# Antibody substitutions against RlpA

The target is endolytic peptidoglycan transglycosylase RlpA from Pseudomonadota: MHWTGWLASGLALTCGIASADAATQGPKRFSGIAAFYDTNYAGRTASGERYDPNKFTAAHRTLPFGTRLRVVDTRTKRSVVVVINDRGPFTKGRVIDLSLAAAKALRMTTRGLIKVTAIEQPAAFTTAAKPQAR

The starting antibody Fv, numbered sequentially along each chain: VH: DVQLKQSGPGLVQPSQSLSITCTVSGFSLTSASIHWVRQSPGKGLEWLGVIFGVGEPIYNAAFISRLTISKDNSKSQVFFKMNSLQANDTGIYYCGRRVNKRNIDYWGQGTSVTVSS VL: DIQMTQTTSSLSASLGDRVTISCRASQDILNALNWYQQKPDGTVKLLIYYTDDLYSGVPSRFSGSGSGTDYSLTISNLEQEDIATYFCQQGVSTIRTFGGGTKLEIK

The predicted pose of the binder on its target:
Amino acid sequence: MHWTGWLASGLALTCGIASADAATQGPKRFSGIAAFYDTNYAGRTASGERYDPNKFTAAHRTLPFGTRLRVVDTRTKRSVVVVINDRGPFTKGRVIDLSLAAAKALRMTTRGLIKVTAIEQPAAFTTAAKPQAR
Amino acid sequence: DVQLKQSGPGLVQPSQSLSITCTVSGFSLTSASIHWVRQSPGKGLEWLGVIFGVGEPIYNAAFISRLTISKDNSKSQVFFKMNSLQANDTGIYYCGRRVNKRNIDYWGQGTSVTVSS
Amino acid sequence: DIQMTQTTSSLSASLGDRVTISCRASQDILNALNWYQQKPDGTVKLLIYYTDDLYSGVPSRFSGSGSGTDYSLTISNLEQEDIATYFCQQGVSTIRTFGGGTKLEIK
């Protein structure tokens, strides 16, 4: 292992970026109504990426692109992690639009609109550099 | 100009199949969902199913054993097939478009279906 | 399934009247309540979506309100062309359900 070598660089940078507000208030969270994309939209999202219904992505009004959220269905407690790459929804009470893959992971496609809590997750690039621990 | 035009037989014999084609114009079937709703004299409006823009259908549980909804995106056509019709399946069958936030905003003209004895 | 109830099946009113049509859901529908107008010829049009959002081209004398399980459609200054049957519909579930309808007649 493997992990002791990056402590000085990766963790310090992550803590610095997640800085004063995160340190004093805990992870940012919000609640509201979630919907999902049920069409093949062939254009680019607001971040400039192509929409891919098979990726775990979402739309939010204001969160920075690349923000990672754990989205929790408040009724079933199922959750999925998504990356913000689009803007919206702008309908009152709706707080997030999930990709089709994310909606399927929550098993919400028949239920339609659901109540969720979304919890900001740490940046994945320091932890998602998944070790070649083979 | 958004339109949904329905075709299919108006008179069906008991135990036969009903087939209705909903041909759309003014939008792509990949960018919208198509819902199916019927109206019968005693029951008002009854939702039958939907096919999502991605091609996945969802059915009313009461009809799932005898209803198939499919589409051909390149022909702009949605196909509705219901087997084993009985007299209480008599009614007017509609297809309707849903795009994003607005619910079923454009409706087809309806297909009147009579199941004769 | 989410059940939608319109307890008034028919309603008579005079031209210029204010009419309110009620709709109740069997559970919270998260404001995802739509109103449709069906004319006598069978033509169906969306009037209001998401409780109180007026669909494009619909006259401003139509309005919607409500929350939770209780919703209403109001028609102010009733006109002859408002003769129709009005249906509420929940749009929270992918499996949609409709109210039984309220037929509006001019007396």
């Amino acid at each position: 292992m493997h992990w002791t070598g990056w402590l000085a660089s990766g963790l310090a940078l992550t803590c610095g970026i997640a800085s004063a507000d995160a340190a004093t208030q805990g992870p940012k969270r919000f609640s509201g109504i979630a919907a999902f994309y049920d069409t093949n939209y062939a254009g680019r999202t607001a971040s400039g990426e192509r929409y891919d219904p098979n990726k775990f992505t979402a739309a939010h009004r204001t969160l920075p692109f690349g923000t990672r959220l754990r989205v929790v269905d408040t009724r079933t407690k199922r959750s999925v992690v998504v990356v913000i790459n689009d803007r919206g929804p702008f309908t009152k009470g709706r707080v997030i639009d999930l990709s089709l893959a994310a909606a399927k992971a929550l098993r919400m496609t028949t239920r339609g609109l659901i109540k969720v809590t979304a919890i900001e997750q740490p940046a994945a690039f320091t932890t998602a550099a998944k070790p070649q621990a083979r | 100009d958004v339109q949904l035009k329905q075709s299919g037989p108006g008179l069906v014999q008991p135990s036969q199949s009903l087939s209705i084609t909903c041909t759309v114009s003014g939008f792509s079937l990949t960018s919208a969902s198509i819902h199916w709703v019927r109206q019968s004299p005693g029951k008002g409006l009854e939702w039958l199913g939907v096919i999502f823009g991605v091609g996945e259908p969802i059915y009313n549980a009461a009809f799932i054993s005898r209803l198939t909804i499919s589409k051909d995106n390149s022909k702009s056509q949605v196909f509705f097939k219901m087997n084993s019709l009985q007299a209480n399946d008599t009614g007017i069958y509609y297809c309707g478009r849903r795009v994003n936030k607005r619910n079923i905003d454009y409706w087809g003209q309806g297909t009147s279906v009579t199941v004769s004895s | 399934d989410i059940q939608m109830t319109q307890t008034t099946s028919s309603l008579s009113a005079s031209l210029g009247d204010r009419v309110t049509i009620s709709c109740r859901a069997s559970q919270d529908i998260l404001n995802a309540l739509n109103w449709y107008q069906q004319k006598p010829d069978g033509t169906v049009k969306l009037l209001i979506y998401y409780t109180d959002d007026l669909y494009s081209g619909v006259p401003s004398r139509f309005s919607g309100s409500g929350s939770g399980t209780d919703y209403s459609l109001t028609i102010s200054n009733l006109e002859q062309e408002d003769i129709a049957t009005y249906f509420c519909q929940q749009g929270v579930s992918t499996i949609r359900t409709f109210g039984g309808g309220t037929k509006l007649e001019i007396k």

All structures and binding effects here are computed estimates that await experimental confirmation.

## 1. What does heavy-chain K101->N/light-chain T94->S do?

Heavy-chain K101 grazes target T91 and R94, while light-chain T94 hydrogen-bonds to the backbone of target T109 and T110. The candidate ranks level with the parent, which stays. N101 gains a hydrogen bond to target T91 and S94 keeps most of threonine's contacts. Heavy-chain S33 loses its bond to target D38, perhaps offsetting the gain.

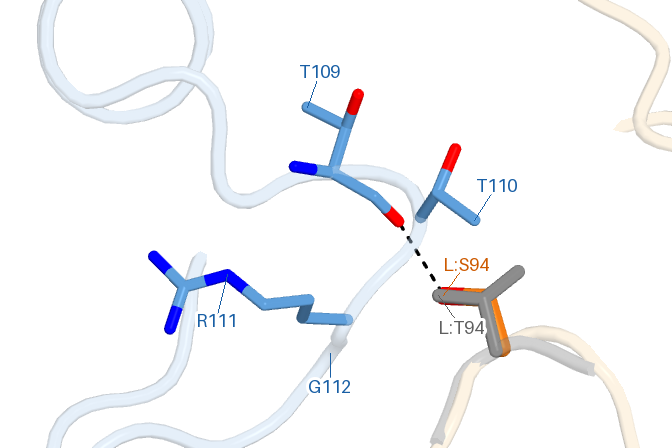
Light-chain T94->S near target T109 and T110, with the old side chain gray, the new one orange and target residues blue. The close-ups each come from a single predicted structure, whose polar contacts are dashed; the text follows the consensus of the predictions, so the two can differ.

## 2. How does light-chain Y50->F/I95->V compare?

Y50 rests against target T91 and K92, and I95 against target T110. Predicted affinity hardly moves, so neither substitution is kept. F50 still meets target T91, while the shorter V95 only brushes target T110. The tyrosine hydroxyl and isoleucine's extra carbon both appear dispensable.

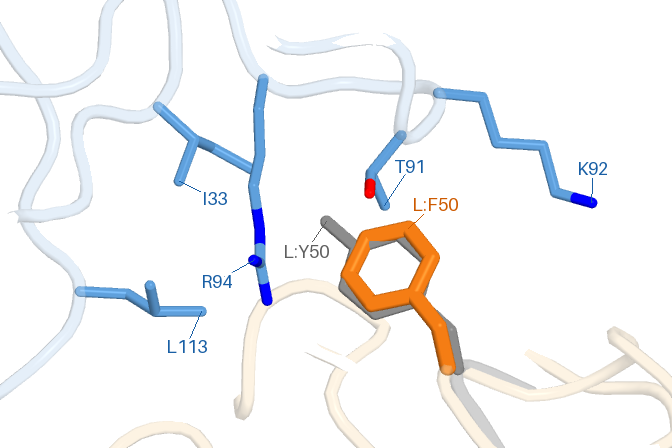
Light-chain Y50->F near target T91, K92 and R94.

## 3. What follows from heavy-chain S31->R/light-chain L30->E?

Heavy-chain S31 has only glancing contact with target T39, whereas light-chain L30 lies against target I33, L113 and K115. Predicted affinity decreases sharply, and the parent stands. No reliable bound structure emerges. Glutamate might pair with the lysine, but it also puts charge against hydrophobic side chains, a plausible cost that cannot be separated from the arginine's effect.

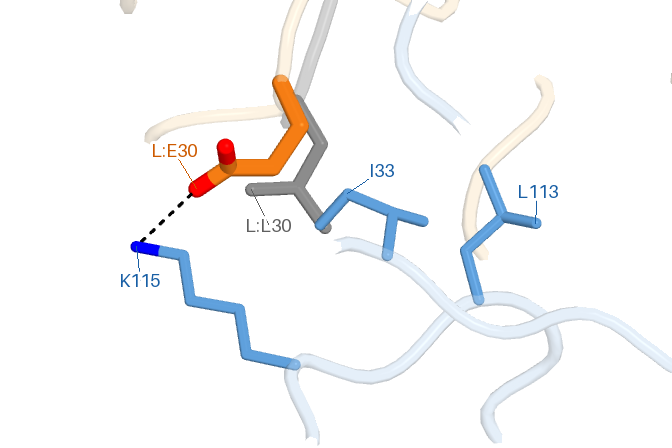
Light-chain L30->E with target I33, L113 and K115.

## 4. How does light-chain L30->D/Y50->F fare?

L30 covers the target's I33, L113 and K115 patch, and Y50 meets target T91 and K92. This candidate ranks far lower and is dropped. Its binding arrangement is uncertain. Since F50 is tolerated in candidate 2, aspartate is the likelier cause: like glutamate, it offers a carboxylate to a largely nonpolar surface.

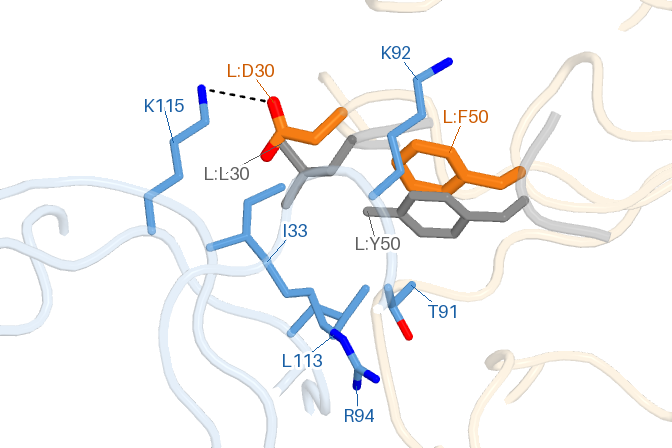
Light-chain L30->D/Y50->F among target I33, T91, K92, L113 and K115.

## 5. What happens with heavy-chain R98->H/light-chain I95->V?

Heavy-chain R98 forms a salt bridge with target D38, and light-chain I95 leans on target T110. The ranking is essentially unchanged, and the parent remains. H98 and V95 scarcely reach those partners, so the salt bridge seems less important than it looks. The contacts do not explain why losing it costs so little.

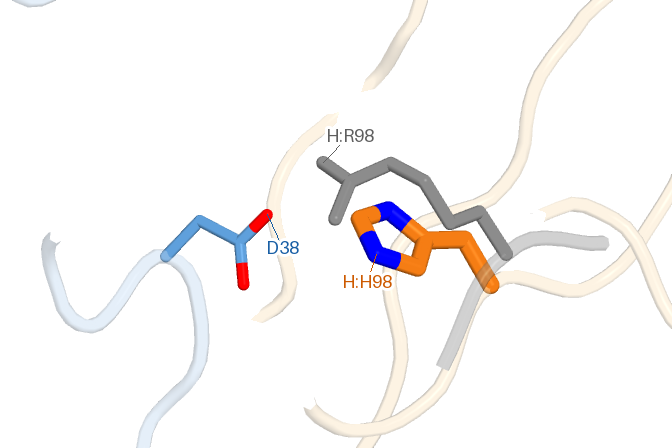
Heavy-chain R98->H beside target D38.

## 6. What comes of heavy-chain F52->W/light-chain V92->A?

Heavy-chain F52 sits against target F36 and D38. Light-chain V92 touches target L113 and shares a backbone hydrogen bond with it. Predicted affinity increases, making this the new parent. W52 extends to target L100 and T109, while A92 gives up the side-chain contact but keeps the backbone bond. The larger ring may cover more surface, or alanine may let its loop settle closer; either could contribute.

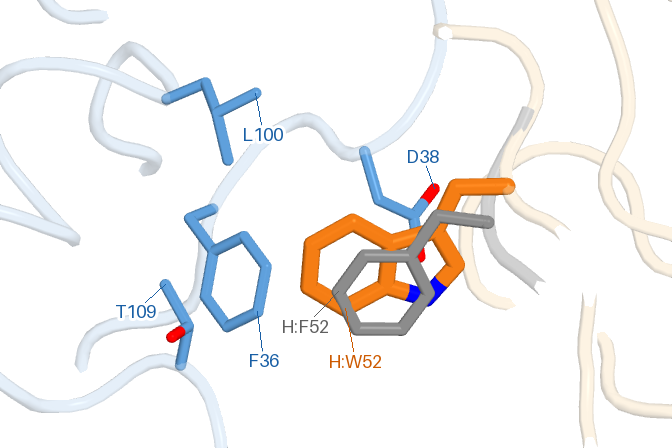
Heavy-chain F52->W with target F36, D38, L100 and T109.

## 7. How does heavy-chain T30->H/light-chain A32->I rank?

Heavy-chain T30 makes a backbone hydrogen bond with target N40, and light-chain A32 just reaches target L113. It ranks much lower, leaving the parent in place. The prediction yields no trustworthy complex. Branched isoleucine could crowd the space beside target L113, although histidine may share responsibility.

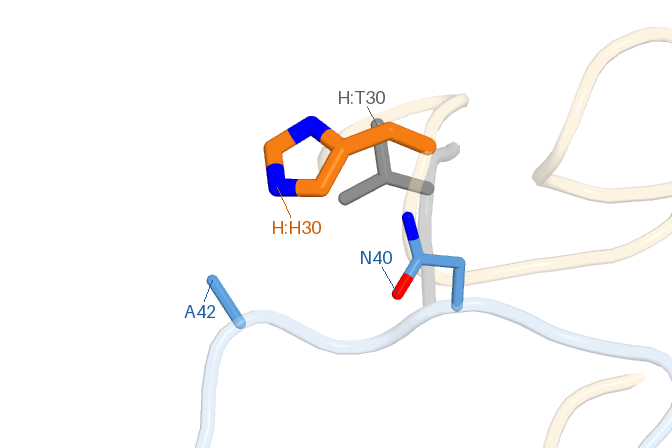
Heavy-chain T30->H near target N40 and A42.

## 8. What is the effect of heavy-chain K101->N/light-chain L30->F?

In this parent, heavy-chain K101 lies against the like-charged target R94, and light-chain L30 contacts target I33 and L113. The candidate ranks higher and becomes the parent. N101 removes the charge pairing and hydrogen-bonds to target T91, while F30 spans target I33, L113 and K115. A broad nonpolar ring plausibly suits the patch where acids fare poorly. N101 brings no net gain in candidate 1, which hints at F30, but neither is tested alone.

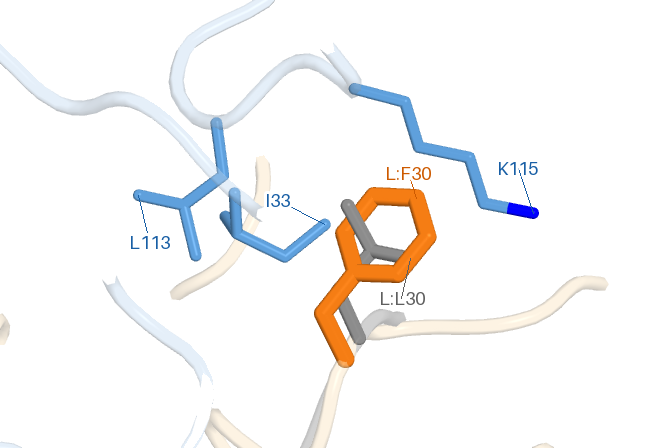
Light-chain L30->F with target I33, L113 and K115.

## 9. Where does heavy-chain T30->Y/S31->K leave the design?

T30 bonds through its backbone to target N40, and S31 skims target T39. Predicted affinity stays about the same, so the parent is retained. Y30 exchanges that bond for packing against target Y41, and K31 makes little contact. This edge apparently accepts bulk, which makes light-chain I32 the stronger suspect in candidate 7.

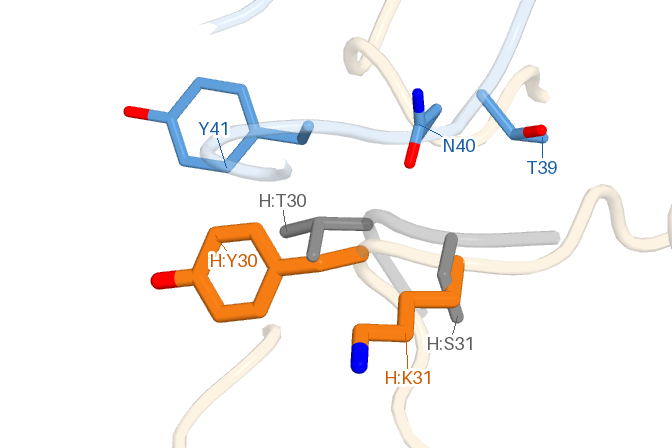
Heavy-chain T30->Y/S31->K beside target T39, N40 and Y41.

## 10. What does heavy-chain S33->D/R98->G change?

Both residues face target D38, S33 loosely and R98 through its salt bridge. A large decrease in predicted affinity rules the pair out. No dependable pose is found. Candidate 5 tolerates losing the bridge, so likelier explanations are repulsion between the new aspartate and target D38, or glycine loosening the loop.

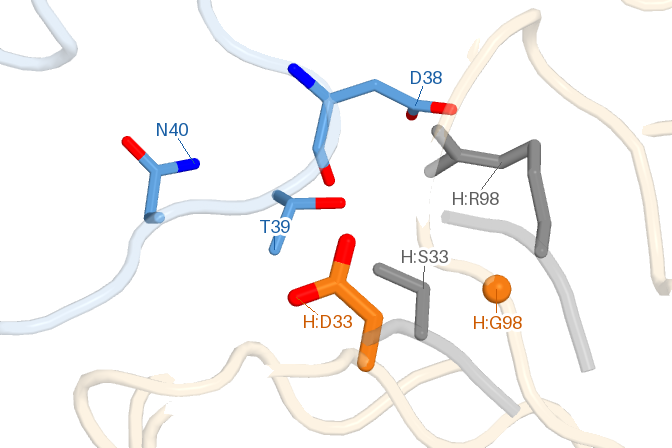
Heavy-chain S33->D/R98->G near target D38, T39 and N40.

## 11. How does heavy-chain V54->I/light-chain I95->L turn out?

Heavy-chain V54 nestles among target D38, T39, N40 and L100, with a backbone hydrogen bond to D38. Light-chain I95 only grazes target T110 here. The candidate ranks far below the parent and is discarded. I54 keeps contact with target N40 and L100, but it and heavy-chain G53 lose their backbone bonds to target D38. Heavy-chain N101 also loses target T91. L95 remains peripheral, suggesting that the extra carbon at heavy-chain 54 pushes a closely fitted loop away.

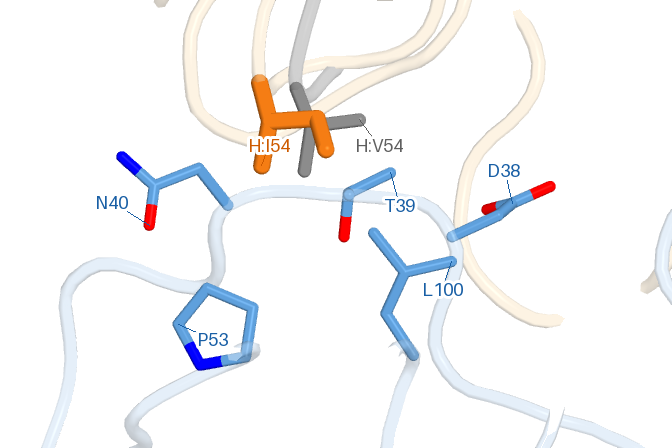
Heavy-chain V54->I among target D38, T39, N40 and L100.

## 12. What results from heavy-chain W52->F/E56->D?

W52 contacts target F36, D38 and T109, and E56 forms a salt bridge with target K104. The two designs rank alike, so the parent continues. F52 loses target T109, while the shorter D56 preserves the bridge. Either aromatic seems adequate, which weakens the case that tryptophan drives the gain in candidate 6.

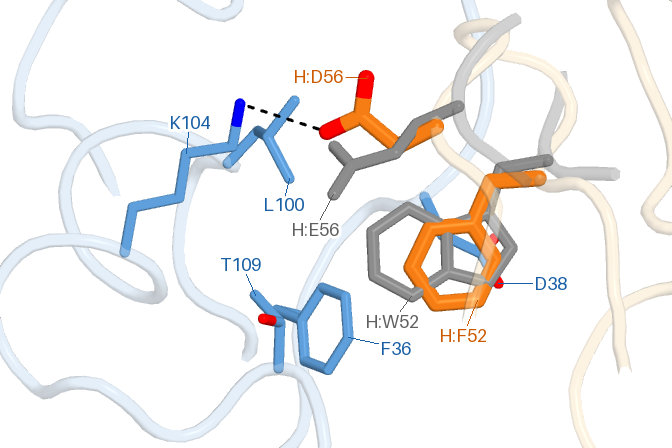
Heavy-chain W52->F/E56->D with target F36, D38, K104 and T109.

## 13. How does light-chain Y50->T/T94->S perform?

Y50 lies against target T91 and K92 and hydrogen-bonds to the latter's backbone. T94 bonds to the backbone of target T109 and T110. Predicted affinity increases, and both substitutions pass into the new parent. T50 makes only faint contact with target T91, S94 keeps threonine's interactions, and light-chain S93 regains a hydrogen bond to the backbone of target T110. Smaller side chains may let the light chain seat better, though serine brings no net gain in candidate 1 and the credit remains unassigned.

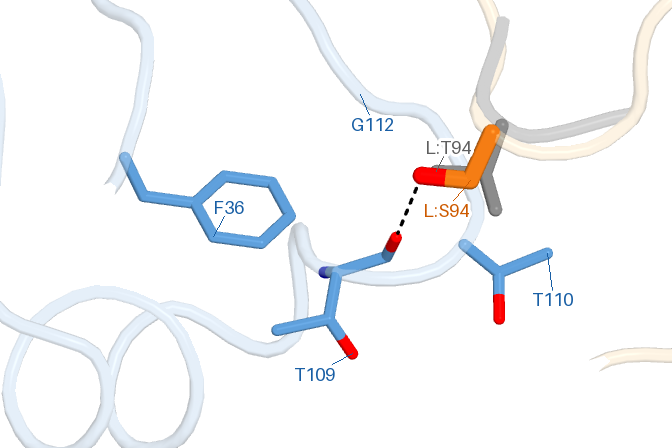
Light-chain T94->S near target F36, T109, T110 and G112.

## 14. What happens with heavy-chain V99->G/light-chain D52->G?

Neither residue touches the target consistently. The candidate ranks lower, and the parent holds. The glycines make no lasting contact either, but heavy-chain V54 loses its packing and backbone bond with target D38, while heavy-chain R102 picks up target L113. The effect is probably indirect, with added flexibility shifting the binding loops.

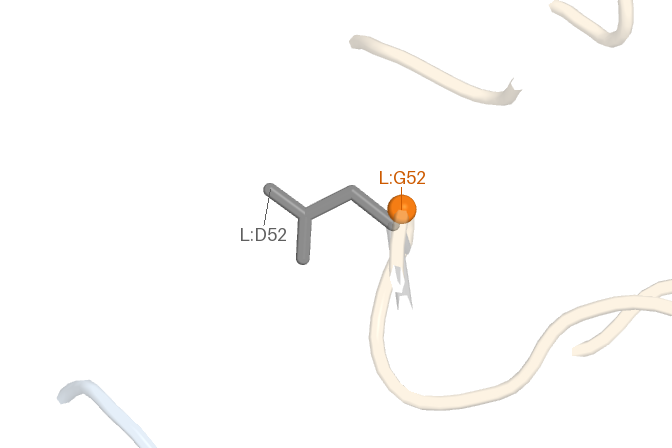
Light-chain D52->G, with the old binder laid onto the new pose and no target residue near enough to draw.

## 15. What does light-chain A92->V/S94->T do?

A92 shares a backbone hydrogen bond with target L113, and S94 bonds to the backbone of target T109 and T110. Predicted affinity decreases, so the pair is not adopted. Those bonds survive, V92 packs against target L113, and heavy-chain W52 and R102 gain contacts. However, light-chain F30 loses target L113 and light-chain I95 loses target T110. Branched side chains may displace their neighbors, consistent with the gains in candidates 6 and 13.

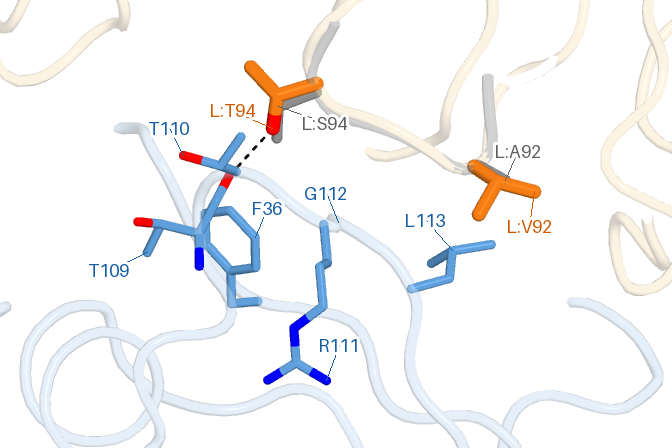
Light-chain A92->V/S94->T near target T109, T110 and L113.

## Which design ranks highest?

Candidate 13 is the overall best, ranking far above the start with a confidently predicted interface. It carries heavy-chain F52->W/K101->N and light-chain L30->F/Y50->T/V92->A/T94->S.

Its sequence is: VH: DVQLKQSGPGLVQPSQSLSITCTVSGFSLTSASIHWVRQSPGKGLEWLGVIWGVGEPIYNAAFISRLTISKDNSKSQVFFKMNSLQANDTGIYYCGRRVNNRNIDYWGQGTSVTVSS VL: DIQMTQTTSSLSASLGDRVTISCRASQDIFNALNWYQQKPDGTVKLLIYTTDDLYSGVPSRFSGSGSGTDYSLTISNLEQEDIATYFCQQGASSIRTFGGGTKLEIK

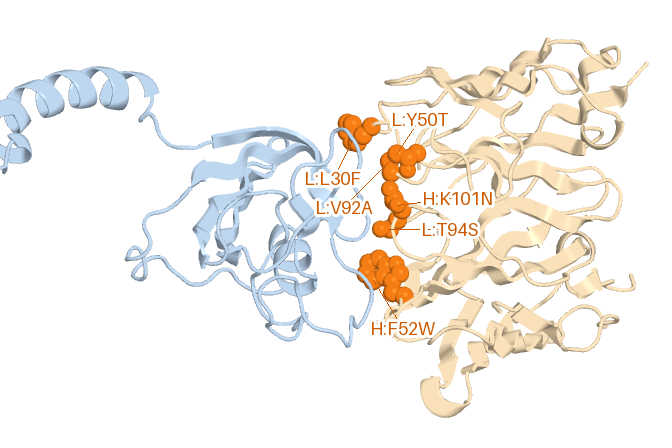
The final complex, with the target pale blue, the binder pale orange and side chains that differ from the start as orange spheres.

## What does this target want from a binder?

The predictions favor close backbone pairing with two target loops. Heavy-chain G53 and V54 bond to target D38, while light-chain positions 92 to 94 bond to target T109, T110 and L113. Compact side chains appear to suit both stretches: valine at heavy-chain 54, and alanine and serine at light-chain 92 and 94.

They also favor a hydrophobic residue at light-chain 30, with phenylalanine covering target I33, L113 and K115, and an aromatic at heavy-chain 52 against target F36. Either acid at heavy-chain 56 reaches target K104, and neutral asparagine at heavy-chain 101 bonds to target T91. Light-chain 50 needs no ring, and the salt bridge from heavy-chain R98 appears optional.

The clearest thing to avoid is an acid at light-chain 30. With less certainty, because substitutions come in pairs, the predictions also disfavor an acid facing target D38, added bulk at heavy-chain 54 or light-chain 32, and new glycines in the binding loops.